The target is a RelE family toxin from Bacteroidota.

Target sequence: MAYSISIAEVAENDIREAFLWYEEQKTNLGSLFGQHVSKAVESIQGNPLKTQIRYGNTRIFLLEKFPYGIHFRVNETKKHVLIVAVFHTSKDAESWTLRG

Starting nanobody sequence: QVQLVESGGGLVQAGGSLTLSCVASGRTFILYNMGWFRQAPGKEREFVAAISWNGSSTNYADSVKGRFTISRDDAKNTVYLQMNSLKPEETAVYYCAAAGFLLRGTEEENYKYWGQGTQVTVSS

Folding the sequences together gives this model.
């Protein structure tokens, strides 16, 4: 099957924080955001190397309808994807590396 | 961190009905797939039912399909298991559990948070 996947605790918190913010803007908008994240993760798992490296060994998959990117790393030997962050696209690129 | 507390267990006659509740506490109930598992004496714990984080998908063990219904009420941080037409072999401790929303809800190893369990006894 496709690559296995795990998600860092800080990245889960990124998603949860964005979800809650969107729900405060409009009922069910956070739910829609969550659906888009889930679909994006499935796309990443299906072909993680299609997304090119943006910094260090980290790749960014941009969501279509939300201004967020899923930052992830690929271990080709173990066939494993690690999601390390989910950031708003306006976030300063220099700050991305502070997640290690 | 999620804390789960089941309630609603008890003694019921075969053919009867029972509703189990699972109340989640903690910062976030959102973005968790929720599941019910059960363990009969002398047997391994087995999957019963799961509901996705947004309620759009449910899964049931073959043995309970058509008789059990899982649901969730996110406003109350509560997951329910409605059990109808109960059989004596469904006597077990029933556990509520939570998994992160990106993990499949039918696989026990994906569940990180578990309740203490509630006893259901179905007499003939």
């Amino acid at each position: 099957m496709a690559y296995s996947i795990s998600i860092a605790e800080v990245a889960e918190n990124d998603i949860r924080e964005a979800f809650l913010w969107y729900e405060e803007q409009k009922t069910n908008l956070g739910s829609l955001f969550g659906q888009h994240v889930s679909k994006a993760v499935e796309s990443i798992q299906g072909n993680p190397l299609k997304t090119q490296i943006r910094y260090g060994n980290t790749r960014i998959f941009l969501l279509e309808k939300f201004p967020y990117g899923i930052h992830f790393r690929v271990n080709e030997t173990k066939k494993h994807v690690l999601i390390v962050a989910v950031f708003h696209t306006s976030k300063d690129a220099e700050s991305w590396t502070l997640r290690g | 961190q999620v804390q789960l507390v089941e309630s609603g267990g008890g003694l019921v006659q075969a053919g009867g009905s029972l509703t189990l509740s699972c109340v989640a506490s903690g910062r976030t109930f959102i973005l968790y797939n929720m599941g019910w598992f059960r363990q009969a004496p002398g047997k391994e714990r087995e999957f019963v039912a799961a509901i996705s984080w947004n309620g759009s998908s449910t899964n049931y063990a073959d043995s309970v399909k058509g008789r059990f219904t899982i649901s969730r009420d996110d406003a109350k941080n509560t997951v329910y298991l409605q059990m109808n037409s109960l059989k004596p072999e469904e006597t077990a401790v029933y556990y509520c559990a939570a998994a992160g929303f990106l993990l499949r809800g039918t696989e026990e190893e994906n569940y990180k948070y578990w309740g203490q369990g509630t006893q259901v006894t179905v007499s003939s």

All structures and binding outcomes here are predictions, drawn from computed models of the complex rather than from measurements.

The first mutant combines N54S and L102M (residues are numbered sequentially along each chain). The nanobody's Asn54, in CDR2, only grazes target Ser31 and Gln35, while Leu102, in CDR3, rests against target Ser38 and Val41. The pair is predicted to destabilize the complex severely, and the starting design remains the parent sequence. No reliable binding geometry emerges. Flexible methionine may fill the site less well than branched leucine, but the two mutations cannot be judged separately.

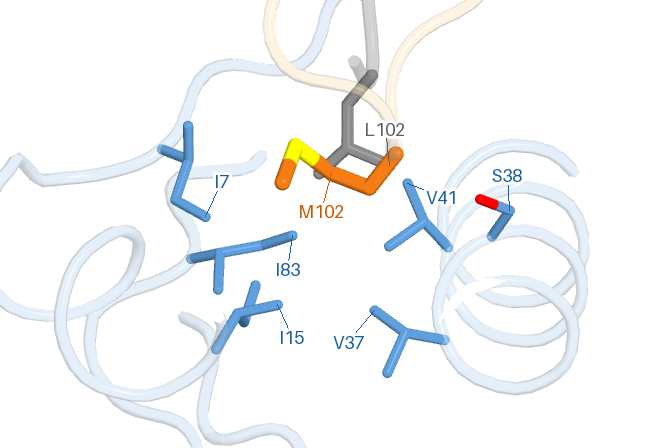
L102M beside target Val37, Ser38 and Val41, with the old side chain in gray, the new one in orange and target residues in blue. These views use one predicted model apiece and draw its polar contacts as dashes; a bond that most other predictions lack is treated as absent in the text.

N54I revisits the lightly engaged Asn54, together with F101S in CDR3, where Phe101 lies against target Ile15 and Val37. Predicted affinity is far lower, and the model cannot place the nanobody with confidence. A likely cause is that small, polar serine leaves uncovered the aliphatic surface that the phenyl ring buries.

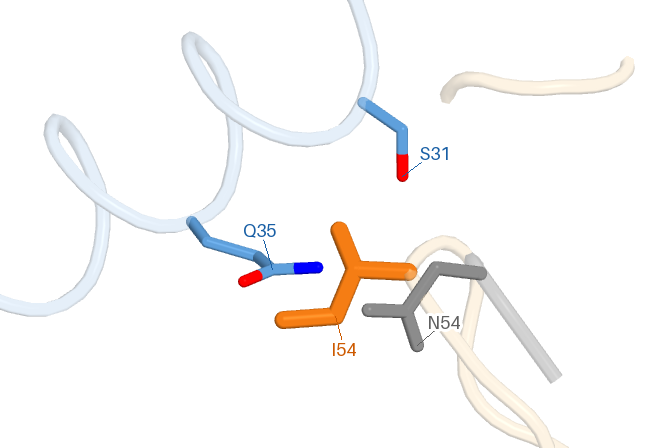
N54I, overlaid on the parent's pose, near target Ser31 and Gln35.

I30G removes a CDR1 side chain that contacts target Phe19 and Leu20, while A99P alters a CDR3 residue with no persistent target contact. This mutant underperforms badly in silico. With no dependable structure to inspect, either mutation could be responsible: glycine gives up nonpolar surface, and proline restricts the backbone in a way that could redirect CDR3.

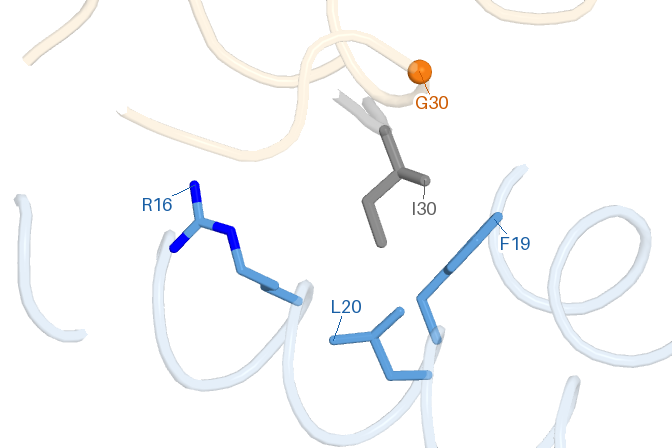
I30G with target Arg16, Phe19 and Leu20.

In CDR1, I30L is paired with L31R. Ile30 touches target Phe19 and Leu20, and Leu31 sits among Ile15, Arg16 and Phe19 on the same target helix. The modelled interaction gets much weaker, with no well-defined pose. Leucine is a conservative replacement for isoleucine, so suspicion falls on Arg31, which would bring a positive charge into a largely nonpolar site beside the target's own arginine.

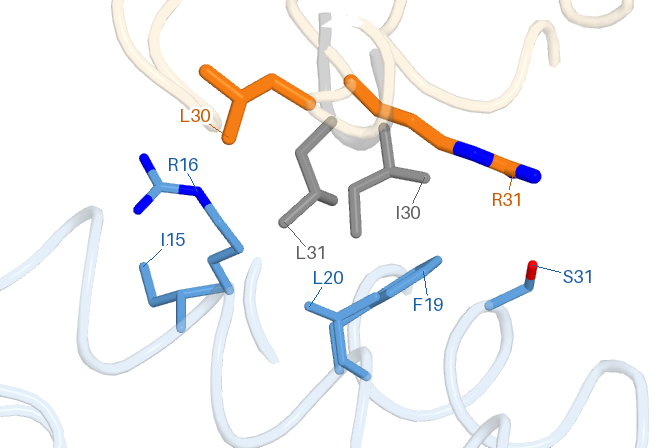
L31R and I30L with target Ile15, Arg16, Phe19 and Leu20.

I30Y and F101W enlarge both Ile30, which meets target Phe19 and Leu20, and Phe101, which meets target Ile15 and Val37. The result is a large drop in predicted affinity. The new contacts cannot be assigned reliably, but one or both of the larger side chains may exceed the room available against the target's helices.

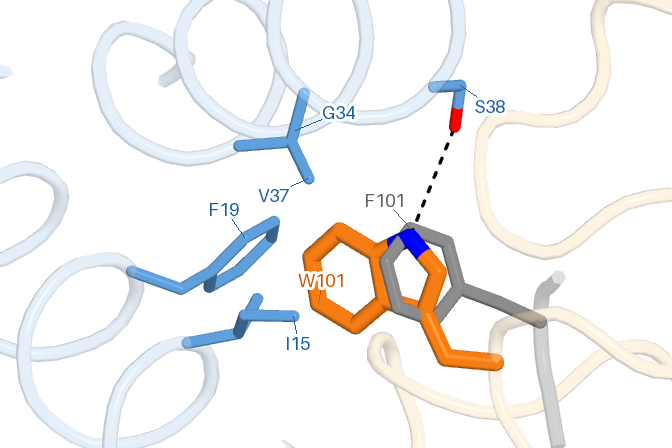
F101W among target Ile15, Phe19, Gly34 and Val37.

Another mutant joins I30W to W53Y. In the parent sequence, Ile30 and CDR2's Trp53 both touch target Phe19, and the tryptophan also covers target Ser31, Gly34 and Gln35. These mutations are predicted to destabilize the complex greatly, leaving its geometry uncertain. Tryptophan may crowd position 30, or tyrosine may cover too little of the helix face beneath position 53.

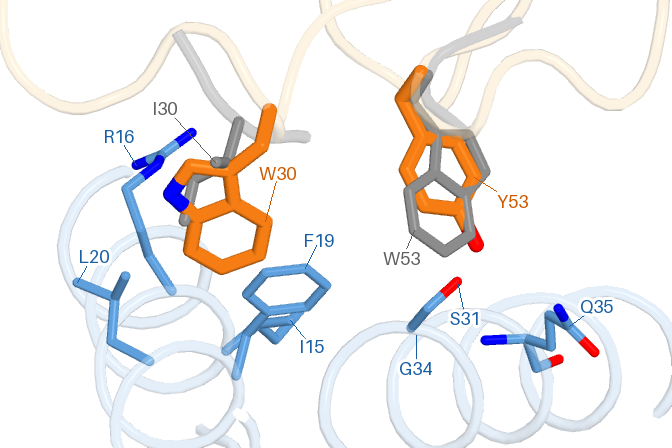
I30W and W53Y, overlaid on the parent's pose, with target Phe19, Leu20, Gly34 and Gln35.

L31K replaces the leucine that contacts target Ile15, Arg16 and Phe19, and L102Y the one that contacts target Ser38 and Val41. In silico, the mutant falls far short of the parent sequence and adopts no convincing pose. Lysine, like arginine before it, would put a charge against nonpolar surface near target Arg16, and tyrosine may be too bulky for position 102.

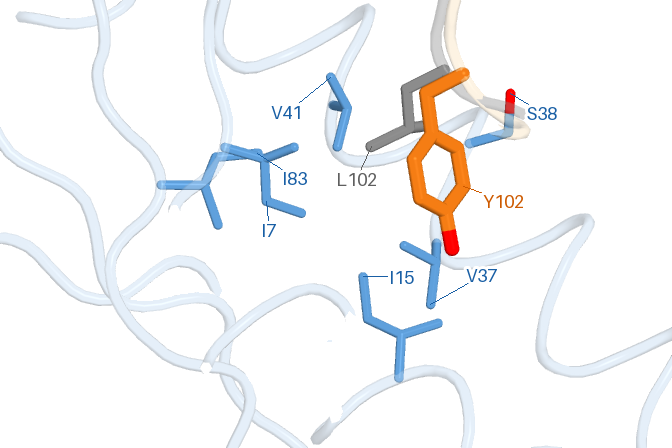
L102Y, overlaid on the parent's pose, near target Val37, Ser38 and Val41.

I30G appears again, now with G105I. It removes the side chain lying on target Phe19 and Leu20, while CDR3's Gly105 has no lasting contact with the target. Predicted affinity is higher, and both mutations enter the parent sequence. Gly30 only brushes target Phe19, and Ile105 forms no steady contact. Nanobody Thr28 now reaches target Leu20, and Trp53 loses its packing against target Ser31. Glycine may let CDR1 settle differently, or isoleucine may shape CDR3, but neither can take sole credit. The Ile30 side chain is evidently dispensable here, which points to A99P as the likelier problem in the earlier pairing.

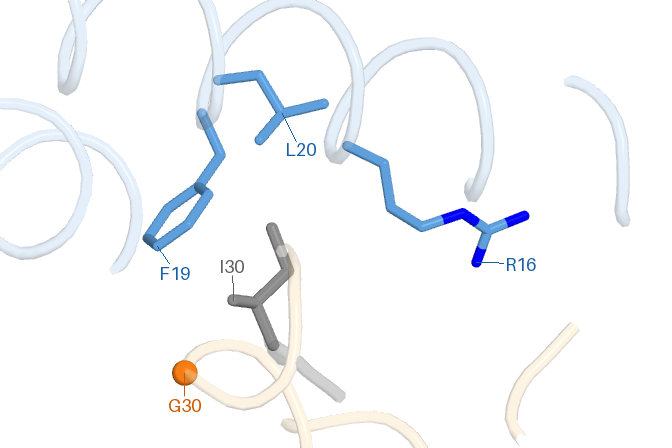
I30G with target Arg16, Phe19 and Leu20.

L31I and Y32D change neighbours in CDR1: Leu31 engages target Ile15, Arg16 and Phe19, while Tyr32 now only skims target Arg16. The modelled interaction becomes far weaker. Ile31 keeps target Arg16 and Phe19 but loses Ile15, and nanobody Leu102 slips off target Ser38. Asp32 forms a salt bridge with target Arg16, yet also lies close to the like-charged target Glu12. Repulsion and lost packing probably outweigh the new ion pair.

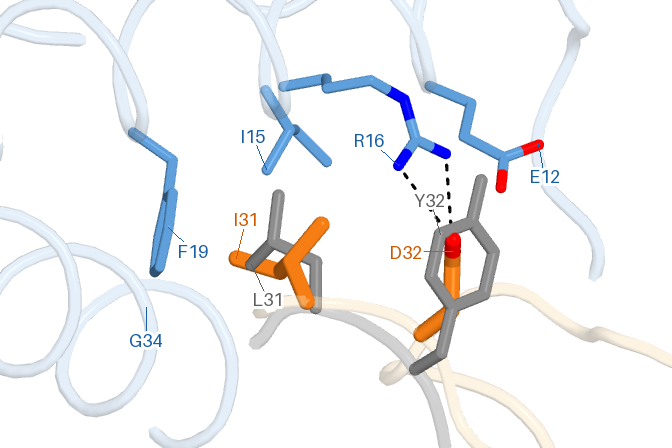
L31I and Y32D with target Glu12, Ile15, Arg16 and Phe19.

G30R adds a long, charged side chain where glycine just reaches target Phe19, and W53M replaces the ring lying over target Gly34 and Gln35. The mutant underperforms by a wide margin in silico, and its placement is unresolved. A glycine in a helix leaves a flat patch that suits an aromatic ring, which methionine may mimic poorly, although Arg30 could also contribute.

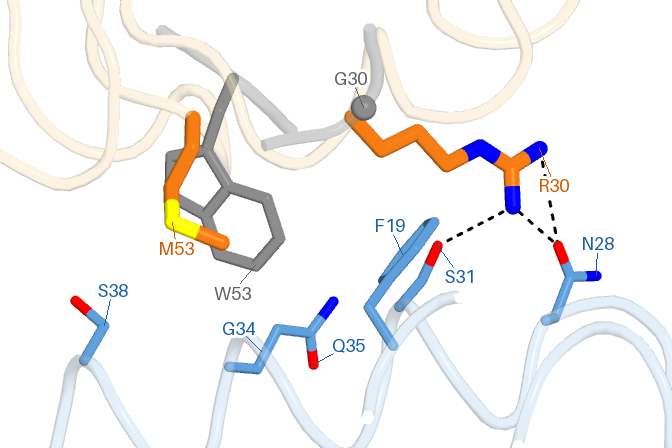
W53M and G30R with target Phe19, Ser31, Gly34 and Gln35.

R27G strips away a CDR1 side chain that leans on target Leu20, and L102T shortens the leucine that now contacts target Val37, Ser38 and Val41. Predicted affinity falls sharply. There is no trustworthy pose, but both mutations plausibly cost nonpolar contact, since even arginine can pack through the hydrocarbon part of its side chain.

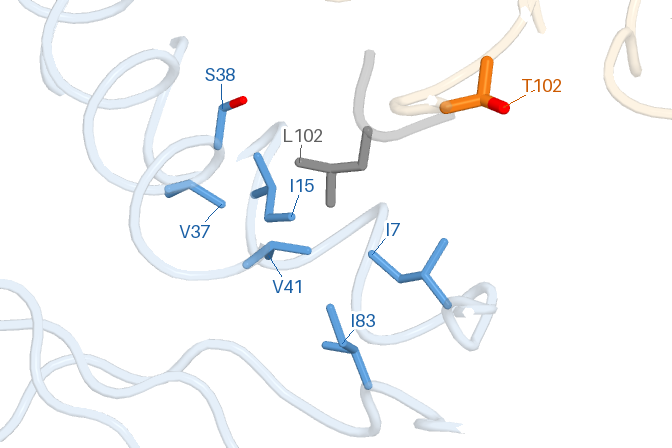
L102T, overlaid on the parent's pose, near target Val37, Ser38 and Val41.

L31I and L102F keep both sites hydrophobic, with Leu31 facing target Ile15, Arg16 and Phe19, and Leu102 facing target Val37, Ser38 and Val41. A major destabilization of the complex is predicted, and no clear binding mode remains. Shape seems to matter as well as hydrophobicity: isoleucine branches closer to the backbone than leucine, and phenylalanine is larger and flat.

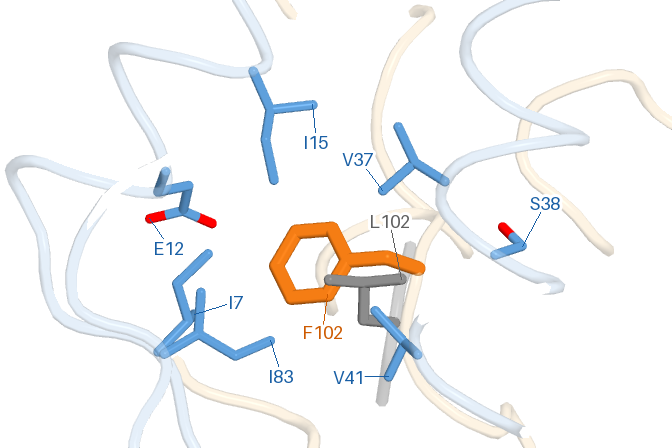
L102F with target Ile15, Val37, Ser38 and Val41.

R27Y puts a ring where Arg27 meets target Leu20, while L31V trims the side chain set against target Ile15, Arg16 and Phe19. The modelled interaction is much weaker, and its contacts are too uncertain to read. Valine may fail to reach target Ile15, as isoleucine does in the L31I and Y32D mutant, but an effect of Tyr27 cannot be excluded.

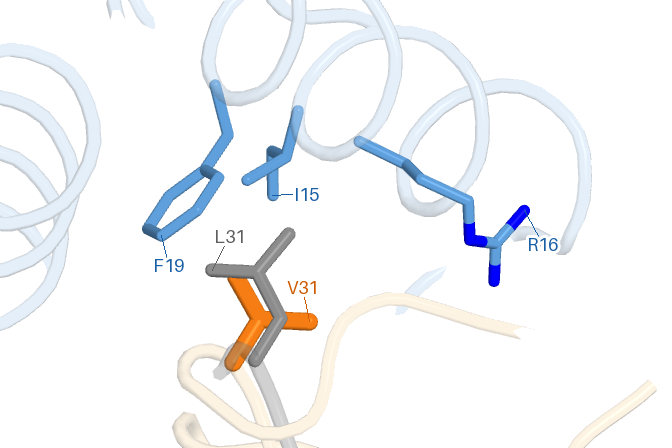
L31V with target Ile15, Arg16 and Phe19.

W53Q exchanges the indole over target Gly34 and Gln35 for an amide, and L103M alters a CDR3 leucine in marginal contact with target Ile5. Predicted affinity is lower. Gln53 makes only glancing contact with target Ser31, Gly34 and Gln35, and Met103 has no stable partner. Nanobody Phe101 also loses target Gly34, and Leu102 loses target Ser38. This suggests that the broad ring both covers the helix and helps seat CDR3, though L103M may share the blame.

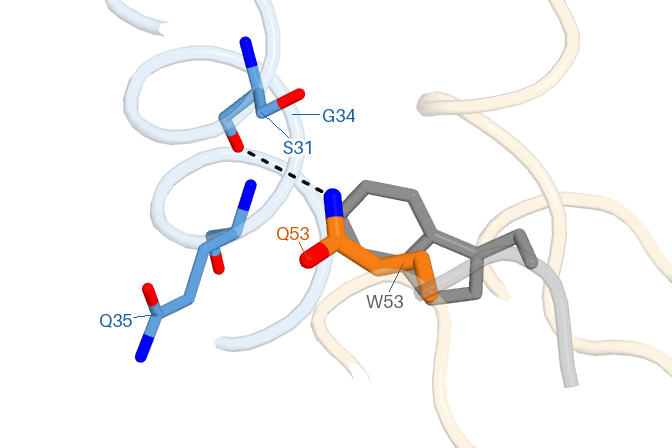
W53Q with target Ser31, Gly34 and Gln35.

In CDR3, L103R replaces the same leucine at the edge of target Ile5, and E107D shortens a glutamate with no regular target contact. This mutant outperforms the parent sequence in silico and takes its place. Arg103 forms a hydrogen bond to the backbone of target Ile7, in a strand, and a salt bridge with target Glu12. Nanobody Lys112 gains a salt bridge with target Glu9, while Leu102 gives up target Val37. Arginine's reach and charge appear well suited to this acidic region, although an indirect contribution from Asp107 is possible.

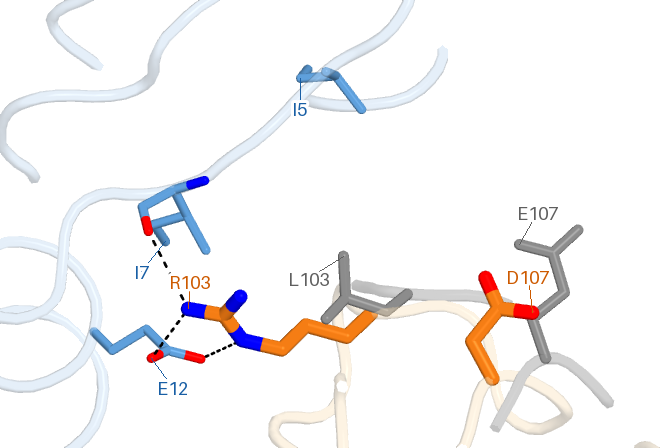
L103R and E107D with target Ile5, Ile7 and Glu12.

T106V and N110S change CDR3 residues that do not consistently touch the target. Predicted affinity is essentially unchanged, and neither mutation is kept. Val106 and Ser110 likewise make no steady contact, which probably explains the indifference.

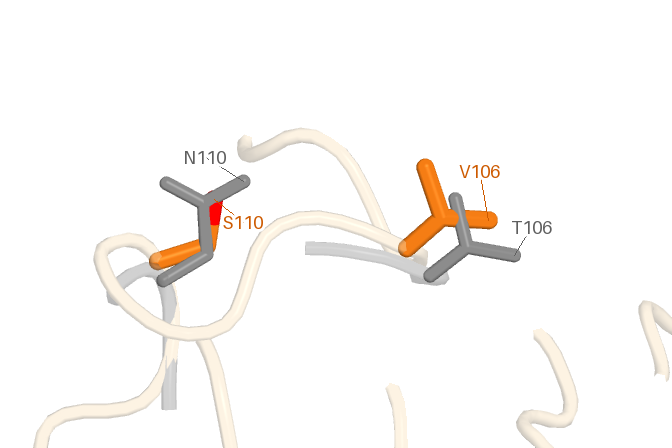
T106V and N110S, with no target residue near enough to be drawn.

S57T, in CDR2, is combined with N110S, and neither original residue has a persistent partner on the target. The mutant performs about as well in silico as the parent sequence, which is retained. Thr57 and Ser110 also remain unengaged, so these mild polar exchanges presumably leave the interface alone.

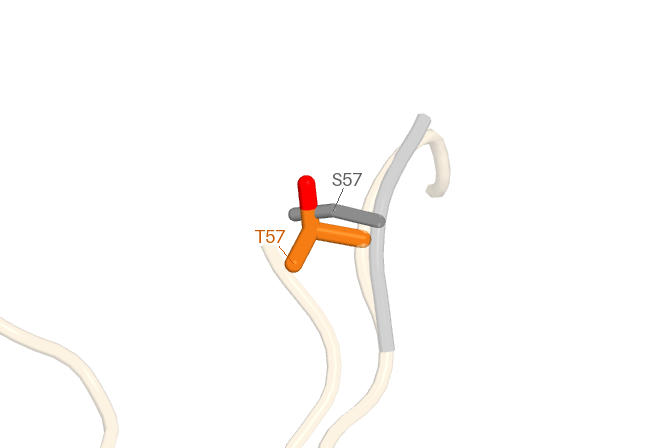
S57T, with no target residue near enough to be drawn.

The best design overall carries I30G, L103R, G105I and E107D. Its predicted affinity is higher than that of the starting nanobody, and its interface is modelled with moderate confidence.

Final sequence: QVQLVESGGGLVQAGGSLTLSCVASGRTFGLYNMGWFRQAPGKEREFVAAISWNGSSTNYADSVKGRFTISRDDAKNTVYLQMNSLKPEETAVYYCAAAGFLRRITDEENYKYWGQGTQVTVSS

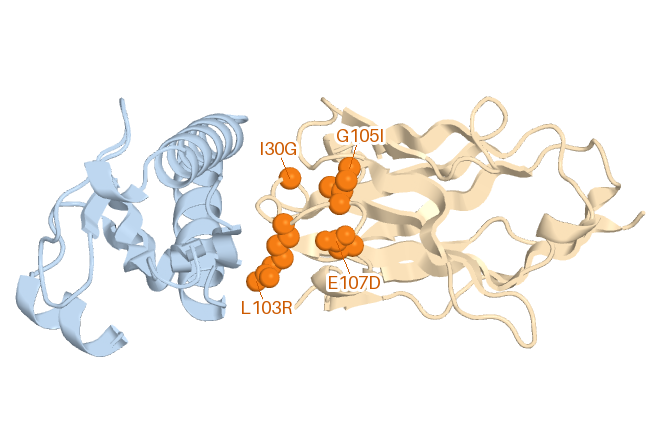
The whole final complex, with the target in pale blue, the nanobody in pale orange and the side chains that differ from the start as orange spheres.

The predictions favor a binder that lays closely fitted hydrophobic side chains across the target's helices. These are leucine at 31 against target Ile15, Arg16 and Phe19; tryptophan at 53 over target Gly34 and Gln35; phenylalanine at 101 against target Ile15, Gly34 and Val37; and leucine at 102 against target Ser38 and Val41. Nanobody Thr28 adds contact with target Arg16 and Leu20, and position 30 can do without a side chain. Around this core, the favored design meets the target's glutamates with positive charges: Arg103 pairs with target Glu12 and bonds to the target's Ile7 backbone, Lys112 pairs with target Glu9, and Arg27 pairs with target Glu24 while resting on target Leu20.

Because the mutations come in pairs, individual effects remain inferences, but every mutant that alters nanobody position 31, 53, 101 or 102 underperforms in silico. The models thus argue against charged or β-branched residues at 31, smaller side chains at 53, changes of size or shape at 101 and 102, and a negative charge near target Glu12. The modest substitutions tried at nanobody positions 57, 106 and 110 are predicted to make little difference.